Nanobody design against a bacterial DUF4920 domain-containing protein

The target, a bacterial DUF4920 domain-containing protein: MIKKSKWSNGLFNKVMVVLLILLTSTSCSSEGEKFGAPIDAKKGSAVTLNQIFINPAGYEGKNVIVESQAGQVCQTSGCWVMLTDGMNQLFVQFYSFTVRPPKGSTLRVQGVLKLQNKVPFLAGEGLEILR

The starting nanobody, numbered sequentially rather than by an antibody scheme: QVQLVESGGGSVQAGGSLRLSCAASGVTISDYNMGWFRQAPGKQREFVAAIFTGDGDTYYADSVKGRFTITRDNAKNTMYLQMDSLKPEDTAVYYCNALYFLPRAGPFDYWGQGTQVTVSS

The predicted pose of the binder on its target:
């Protein structure tokens, strides 16, 4: 009786692990999708959302590269996303492409930092979906 | 209550010109990221041109660069799209857009009803 339950449980666990591995290996992903202008580190500086929000005026007119997570996404046209790090939210408006990244995906976005009534937003030039 | 009203659409032969207007009320257009979008039948709405709040920087889709010019007249609270050297692929409904965001309330994304532009061969 004990040998049958151990043997059956062992086989079931191996099948479950194999199925999980196969599902993850066959999943469709938008990982690596690129939109707009290629990210160009010669054109802009990598910065965090926290750095921008500590001193938004210091980044006005500067080209920046931000790696952060997708929050709210435009449903109508795909012309904007909110980037978030859990503490800060940066509005990103696109003007040369549309994109609807999955909420929670990790994005790398390059663009020019602008202000709307002292609140920063990014005029997005290009976007990569990293994961 | 925000209202965006497009006008100036119509039919024109290839190579011709049209000027679209977007008259706004309930907003001051210089405080908004203003834009033109278009949608052809069976296609997604696509970006055409924008004029941003503050510095008034302008941006254009590659397919219209050198042919289209976006401007705004703050005194008339009206945005324009001058469309020159029109092509059949410019045929679409053209929409005026005003975009403003507040950190706690979220983005406000206002659209006009659209104006038809038809360019014949």
């Amino acid at each position: 009786m004990i040998k049958k339950s151990k043997w059956s449980n062992g086989l079931f666990n191996k099948v479950m692990v194999v199925l999980l591995i196969l599902l993850t290996s066959t999943s469709c992903s938008s990982e690596g999708e690129k939109f707009g202008a290629p990210i160009d580190a010669k054109k802009g500086s990598a910065v965090t959302l926290n750095q921008i929000f500590i001193n938004p005026a210091g980044y006005e007119g500067k080209n920046v590269i931000v790696e952060s997570q997708a929050g709210q996404v435009c449903q109508t046209s795909g012309c904007w996303v909110m980037l978030t790090d859990g503490m800060n939210q940066l509005f990103v408006q696109f003007y040369s492409f549309t994109v609807r990244p999955p909420k929670g995906s990790t994005l790398r976005v390059q663009g020019v930092l602008k202000l709307q009534n002292k609140v920063p937003f990014l005029a997005g030039e290009g976007l990569e979906i990293l994961r | 209550q925000v209202q965006l009203v497009e006008s100036g659409g119509g039919s024109v032969q290839a190579g011709g010109s049209l000027r679209l207007s977007c008259a706004a009320s309930g907003v001051t257009i210089s405080d908004y990221n203003m834009g033109w979008f278009r949608q052809a039948p069976g296609k997604q709405r696509e970006f055409v041109a924008a004029i941003f709040t503050g510095d008034g920087d302008t941006y254009y889709a590659d397919s219209v660069k050198g042919r289209f010019t976006i401007t705004r007249d703050n005194a008339k609270n009206t945005m324009y799209l001058q469309m020159d050297s029109l092509k059949p692929e410019d045929t679409a409904v053209y929409y005026c857009n005003a975009l403003y965001f507040l950190p706690r309330a979220g983005p406000f994304d206002y659209w006009g009803q659209g104006t038809q532009v038809t360019v014949s061969s």

All structures and binding outcomes here are computed predictions, and none has been measured.

The first mutant combines D57G in CDR2 with D109G in CDR3, and predicted affinity decreases. In the starting design, binder Asp57 forms a salt bridge with target Lys114, and binder Asp109 hydrogen-bonds to target Trp80. Neither glycine keeps a steady contact. Binder Tyr59 picks up a hydrogen bond to Lys114 and binder Pro107 reaches target Met82, apparently without making up the difference. The cost could lie in the lost polar contacts or in the flexibility glycine gives a loop. The starting sequence remains the working design.

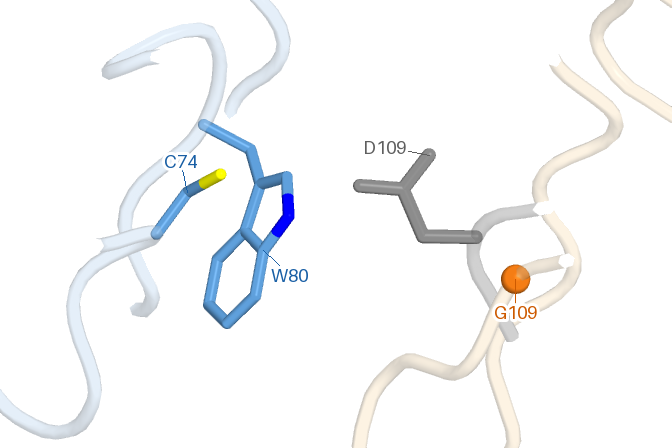
D109G beside target Cys74 and Trp80, with the old side chain gray, the new one orange and target residues blue, as in all the close-ups. Throughout, dashed lines are the polar contacts of just the one model drawn; the text follows the consensus of the predictions, so the two can differ.

With Y100R and F101Y, neighbors in CDR3, predicted affinity is about the same. Binder Tyr100 rests against target Gln116, whereas arginine finds no lasting partner. Binder Phe101 lies against target Phe91, Gln116, Val119 and Phe121, and its backbone hydrogen-bonds to Gln116. The more polar tyrosine touches only Met82 and Phe91, while binder Thr53 gains a hydrogen bond to Gln116. This part of CDR3 seems able to rearrange at little cost. Neither change is kept.

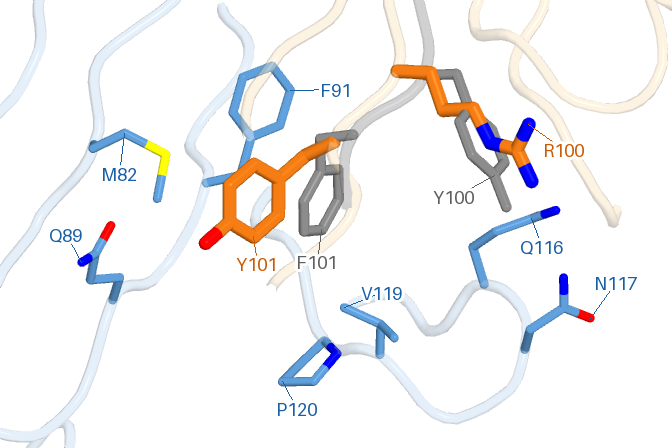
Y100R and F101Y with target Met82, Phe91, Gln116 and Val119.

Pairing Y59I in CDR2 with D109T in CDR3 also leaves predicted affinity essentially unchanged. Binder Tyr59 touches target Tyr95 and Lys114, and the shorter isoleucine keeps only Tyr95. Threonine gives up the hydrogen bond from position 109 to target Trp80, which suggests that this bond is dispensable. Elsewhere, binder Asn33 loses its hydrogen bond to target Gln93, binder Phe52 trades Gln93 for Tyr95, and binder Asp55 comes near the like charge of target Glu60. The working design stays as it is.

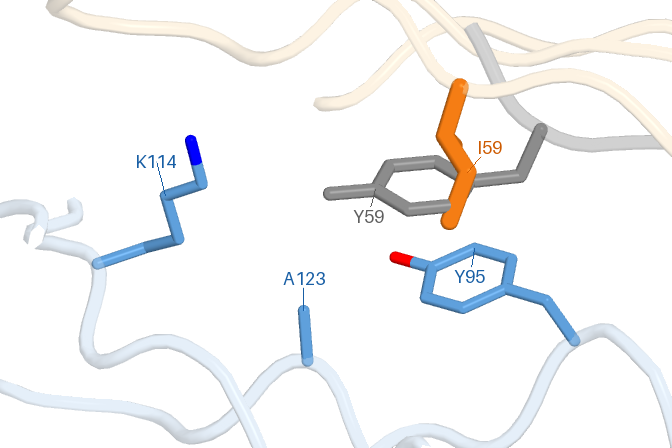
Y59I near target Tyr95, Lys114 and Ala123.

The single change N33D in CDR1 decreases predicted affinity sharply. Binder Asn33 hydrogen-bonds to target Gln93 and sits against Phe121, and with aspartate the complex can no longer be modelled reliably. The two side chains are nearly the same size, but aspartate is charged and cannot donate a hydrogen bond. A plausible reading is that this spot beside an aromatic ring suits a neutral amide much better than a carboxylate. Asn33 is retained.

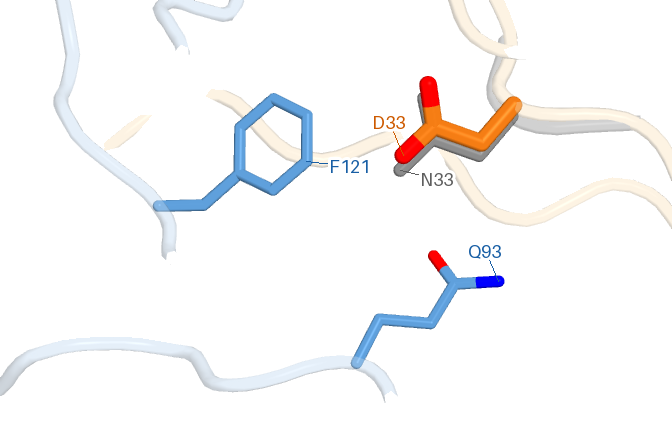
N33D, laid onto the working design's pose, with target Gln93 and Phe121.

Predicted affinity decreases when D31L in CDR1 accompanies Y59I in CDR2. Binder position 31 only grazes target Gln116, whether it holds aspartate or leucine, so the added hydrophobic group finds little to cover. Ile59 again keeps target Tyr95 and loses Lys114, and binder Phe52 again parts from target Gln93. Since Y59I was tolerated in another pairing, suspicion falls on the leucine, but the contacts do not settle it. Both changes are dropped.

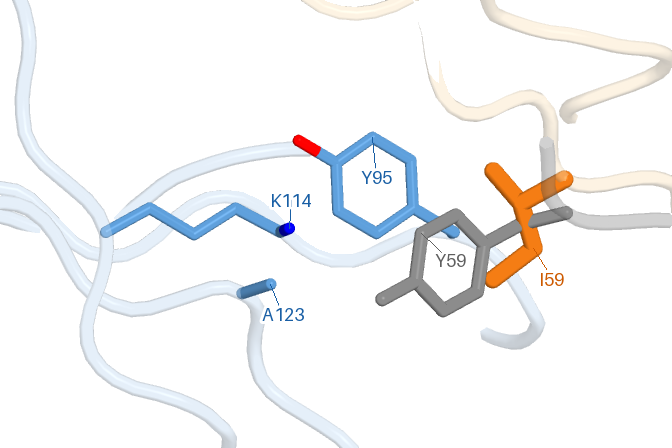
Y59I with target Tyr95, Lys114 and Ala123.

A mutant carrying F52L in CDR2 and Y100R in CDR3 shows no clear shift in predicted affinity. The ring of binder Phe52 spans target Gln93, Lys114, Phe121 and Ala123, while the smaller leucine reaches only Tyr95 and Lys114. Arg100 merely brushes target Gln116 and Asn117. Other binder residues may compensate: Ala50 meets Tyr95, and as Phe101 moves from Gln116 toward target Met82, the backbone of Asp31 takes over the hydrogen bond to Gln116. The pair is not adopted.

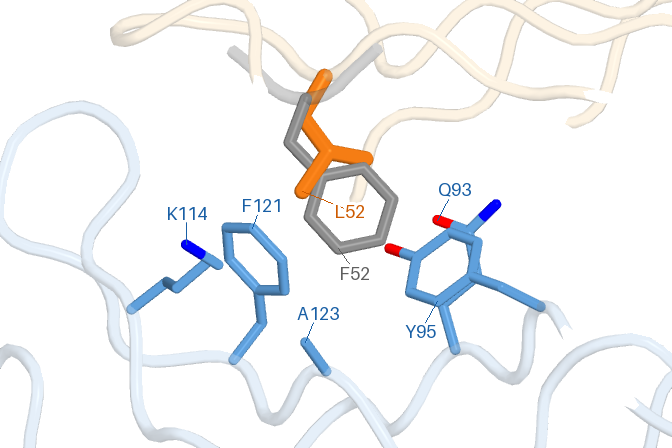
F52L among target Gln93, Tyr95, Lys114, Phe121 and Ala123.

F52W enlarges the same CDR2 side chain, and predicted affinity holds roughly steady. Tryptophan keeps all the phenylalanine's partners and adds target Tyr95. Its binder neighbors give ground, however: Asn33 leaves target Phe121, Asp55 loses its salt bridge to target Lys114, and Tyr59 also loses touch with that lysine. The larger ring appears to fit at their expense, and the working design keeps Phe52.

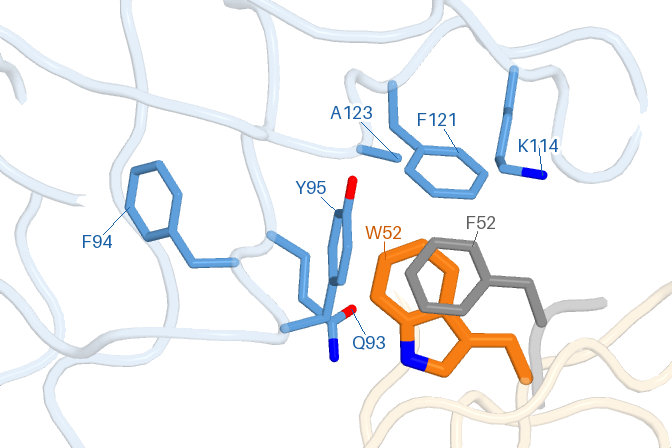
F52W with target Gln93, Tyr95, Lys114, Phe121 and Ala123.

Two CDR3 changes, L99P and F101W, together decrease predicted affinity. Binder Leu99 lies against target Trp80, Phe91 and Gln93, with binder Phe101 on the adjoining surface around Phe91, Val119 and Phe121. The mutant has no dependable pose from which to read new contacts. Proline restricts the backbone and tryptophan needs more room, so either could upset the loop's fit against these strands. Neither is carried forward.

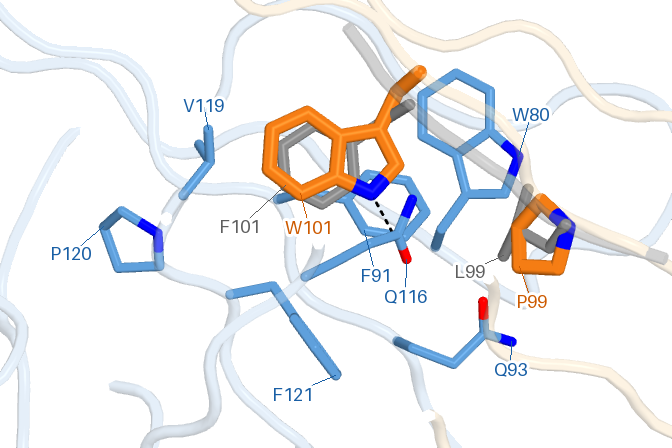
L99P and F101W near target Trp80, Phe91, Gln93, Val119 and Phe121.

N33I, alone in CDR1, brings a large decrease in predicted affinity. Isoleucine cannot reproduce the hydrogen bond from binder Asn33 to target Gln93, and the model finds no convincing placement for the nanobody. A hydrophobic group might seem suited to nearby target Phe121, but it fares poorly, as aspartate does. The site probably depends on asparagine's shape and neutral polarity together, and Asn33 stays.

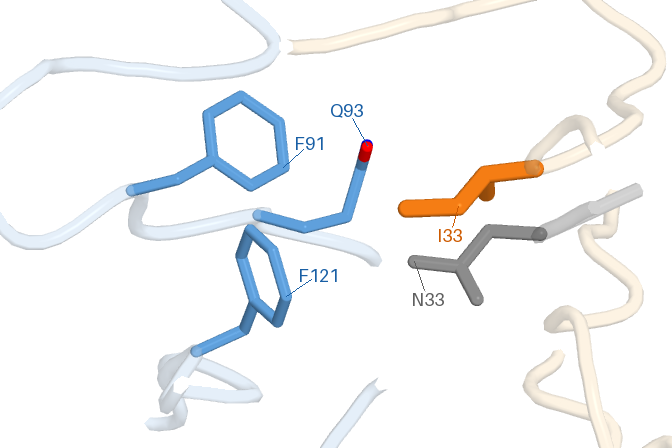
N33I beside target Phe91, Gln93 and Phe121.

When F101T and D109Y are made in CDR3, predicted affinity decreases steeply. Threonine is too small to cover the patch of target Phe91, Val119 and Phe121 under binder Phe101, and tyrosine puts a bulky ring where binder Asp109 meets target Trp80. The resulting pose is too uncertain to interpret. Position 109 has done without its hydrogen bond before, so the lost ring at 101 or the new bulk at 109 is the likelier cause. The mutant is set aside.

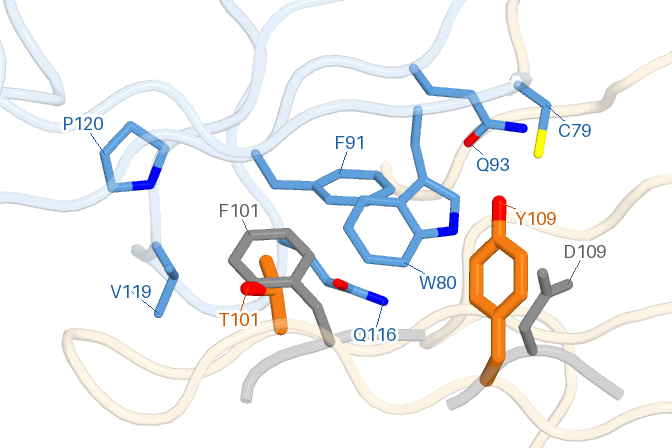
F101T and D109Y with target Trp80, Phe91, Gln116 and Val119.

Combining N33G in CDR1 with L99K in CDR3 decreases predicted affinity. Glycine gives up the contacts of binder Asn33 with target Gln93 and Phe121. Lysine keeps leucine's contacts with target Trp80 and Gln93 and adds Cys79, but loses Phe91 and brings a charge to a largely nonpolar surface. Binder Phe101 also slides from Gln116 and Phe121 toward target Met82. Either change could be responsible, and neither is kept.

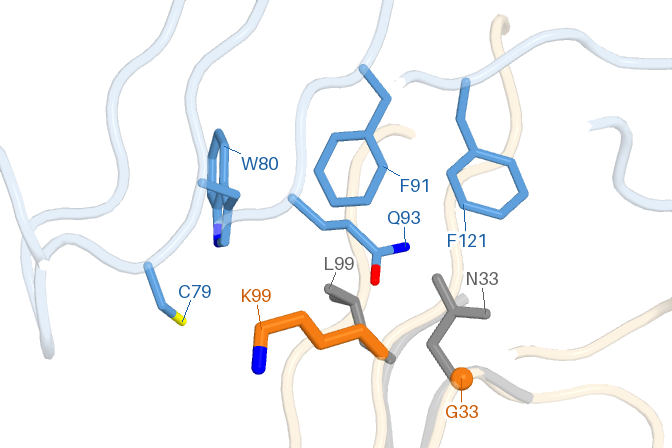
N33G and L99K near target Trp80, Phe91, Gln93 and Phe121.

With L99I alone in CDR3, predicted affinity increases. Binder Leu99 touches target Trp80, Phe91 and Gln93, whereas isoleucine here touches only Phe91, so the contacts do not explain the gain. Isoleucine is similarly hydrophobic but branches closer to the backbone, which may steady the base of the loop. This mutant becomes the working design.

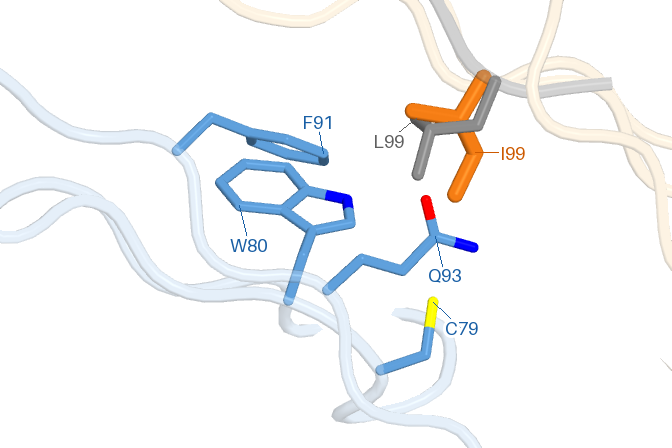
L99I with target Cys79, Trp80, Phe91 and Gln93.

On that background, N33R in CDR1 and F52L in CDR2 greatly decrease predicted affinity. Arginine still hydrogen-bonds to target Gln93 but lacks asparagine's snug contact with Gln93 and Phe121. Leucine keeps only Phe121 among the partners of binder Phe52. Binder Thr53 also loses Phe121, and the backbone of binder Phe101 loses its bond to target Gln116. Because F52L was tolerated earlier, the long, charged arginine is the likelier culprit, and a hydrogen bond to Gln93 seems insufficient in itself. Both changes are discarded.

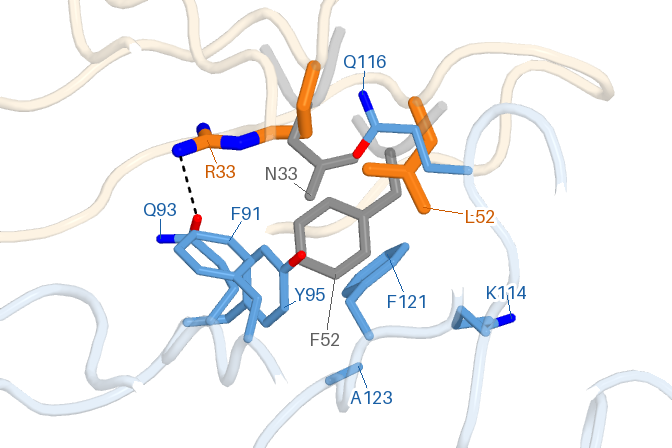
N33R and F52L among target Gln93, Lys114, Phe121 and Ala123.

Predicted affinity increases with D57A in CDR2 and P107I in CDR3. Alanine gives up the salt bridge from binder Asp57 and only skims target Lys114, so that bridge is evidently not required. Ile107 meets the same target residues as Pro107 does in the working design, Trp80, Met82 and Phe91, and may fill this hydrophobic patch more fully. Binder Tyr100 also gains a hydrogen bond to target Asn117. The share of each change is unknown, and both join the working design.

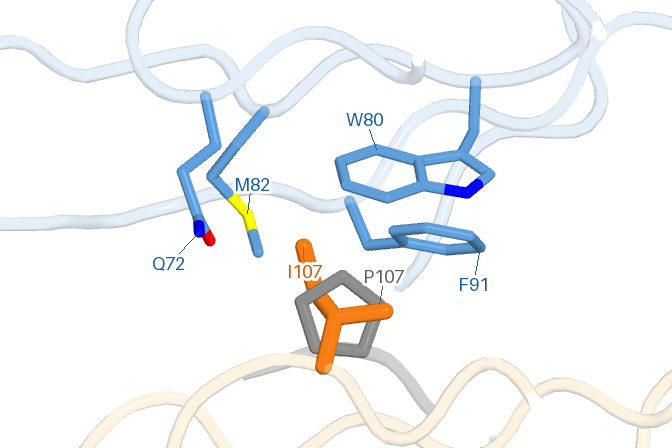
P107I against target Trp80, Met82 and Phe91.

F52Y and Y59M, both in CDR2, increase predicted affinity as well. Binder Tyr52 keeps phenylalanine's contacts with target Gln93, Lys114, Phe121 and Ala123 and adds Tyr95. Flexible Met59 lies against Tyr95, as the tyrosine it replaces does. Binder Phe37 and Ala50 now reach that ring too, while binder Phe101 exchanges target Gln116 and Phe121 for Met82. Fuller enclosure of Tyr95 may explain the gain, though neither change is isolated. Both are kept.

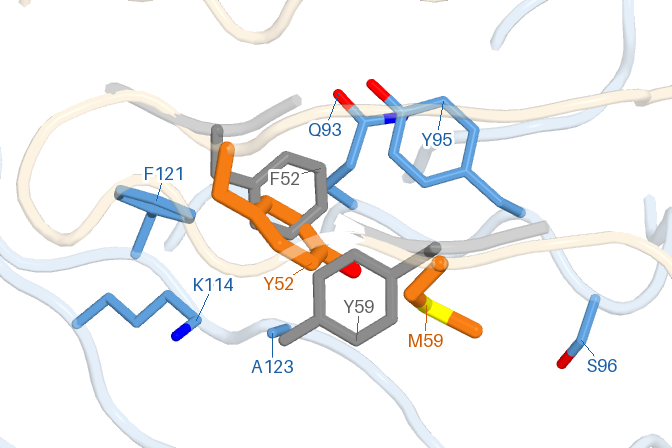
F52Y and Y59M with target Gln93, Tyr95, Lys114 and Phe121.

The best design overall carries F52Y, D57A, Y59M, L99I and P107I. Its interface is modelled with confidence, and its predicted affinity is far higher than the starting nanobody's.

Its sequence: QVQLVESGGGSVQAGGSLRLSCAASGVTISDYNMGWFRQAPGKQREFVAAIYTGDGATMYADSVKGRFTITRDNAKNTMYLQMDSLKPEDTAVYYCNAIYFLPRAGIFDYWGQGTQVTVSS

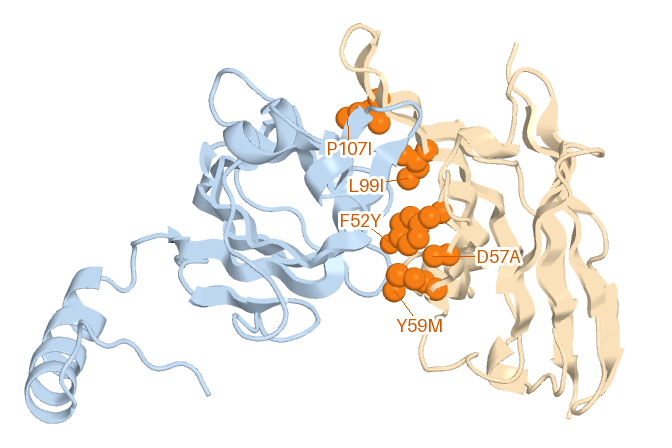
The whole final complex, with the target pale blue, the binder pale orange and side chains that differ from the start as orange spheres.

Against this target, the predictions favor hydrophobic CDR3 side chains over target Trp80, Met82, Phe91 and Val119: isoleucine at binder positions 99 and 107, and a ring the size of phenylalanine at 101. They favor asparagine at binder position 33, facing target Gln93 and Phe121. In CDR2, the preferred combination is Tyr52 with Met59, which surround target Tyr95 together with binder Ala50 and framework residues Phe37 and Phe47. Binder Asp55 to target Lys114 and binder Asp109 to target Trp80 remain as polar links, though each can be lost with little predicted cost, and position 57 needs no charge.

The predictions argue most strongly against replacing Asn33, whether with a charged or a hydrophobic residue. On weaker evidence from paired changes, they also disfavor proline or lysine at 99, threonine or tryptophan at 101, tyrosine at 109, leucine at 31, and glycines at 33, 57 and 109.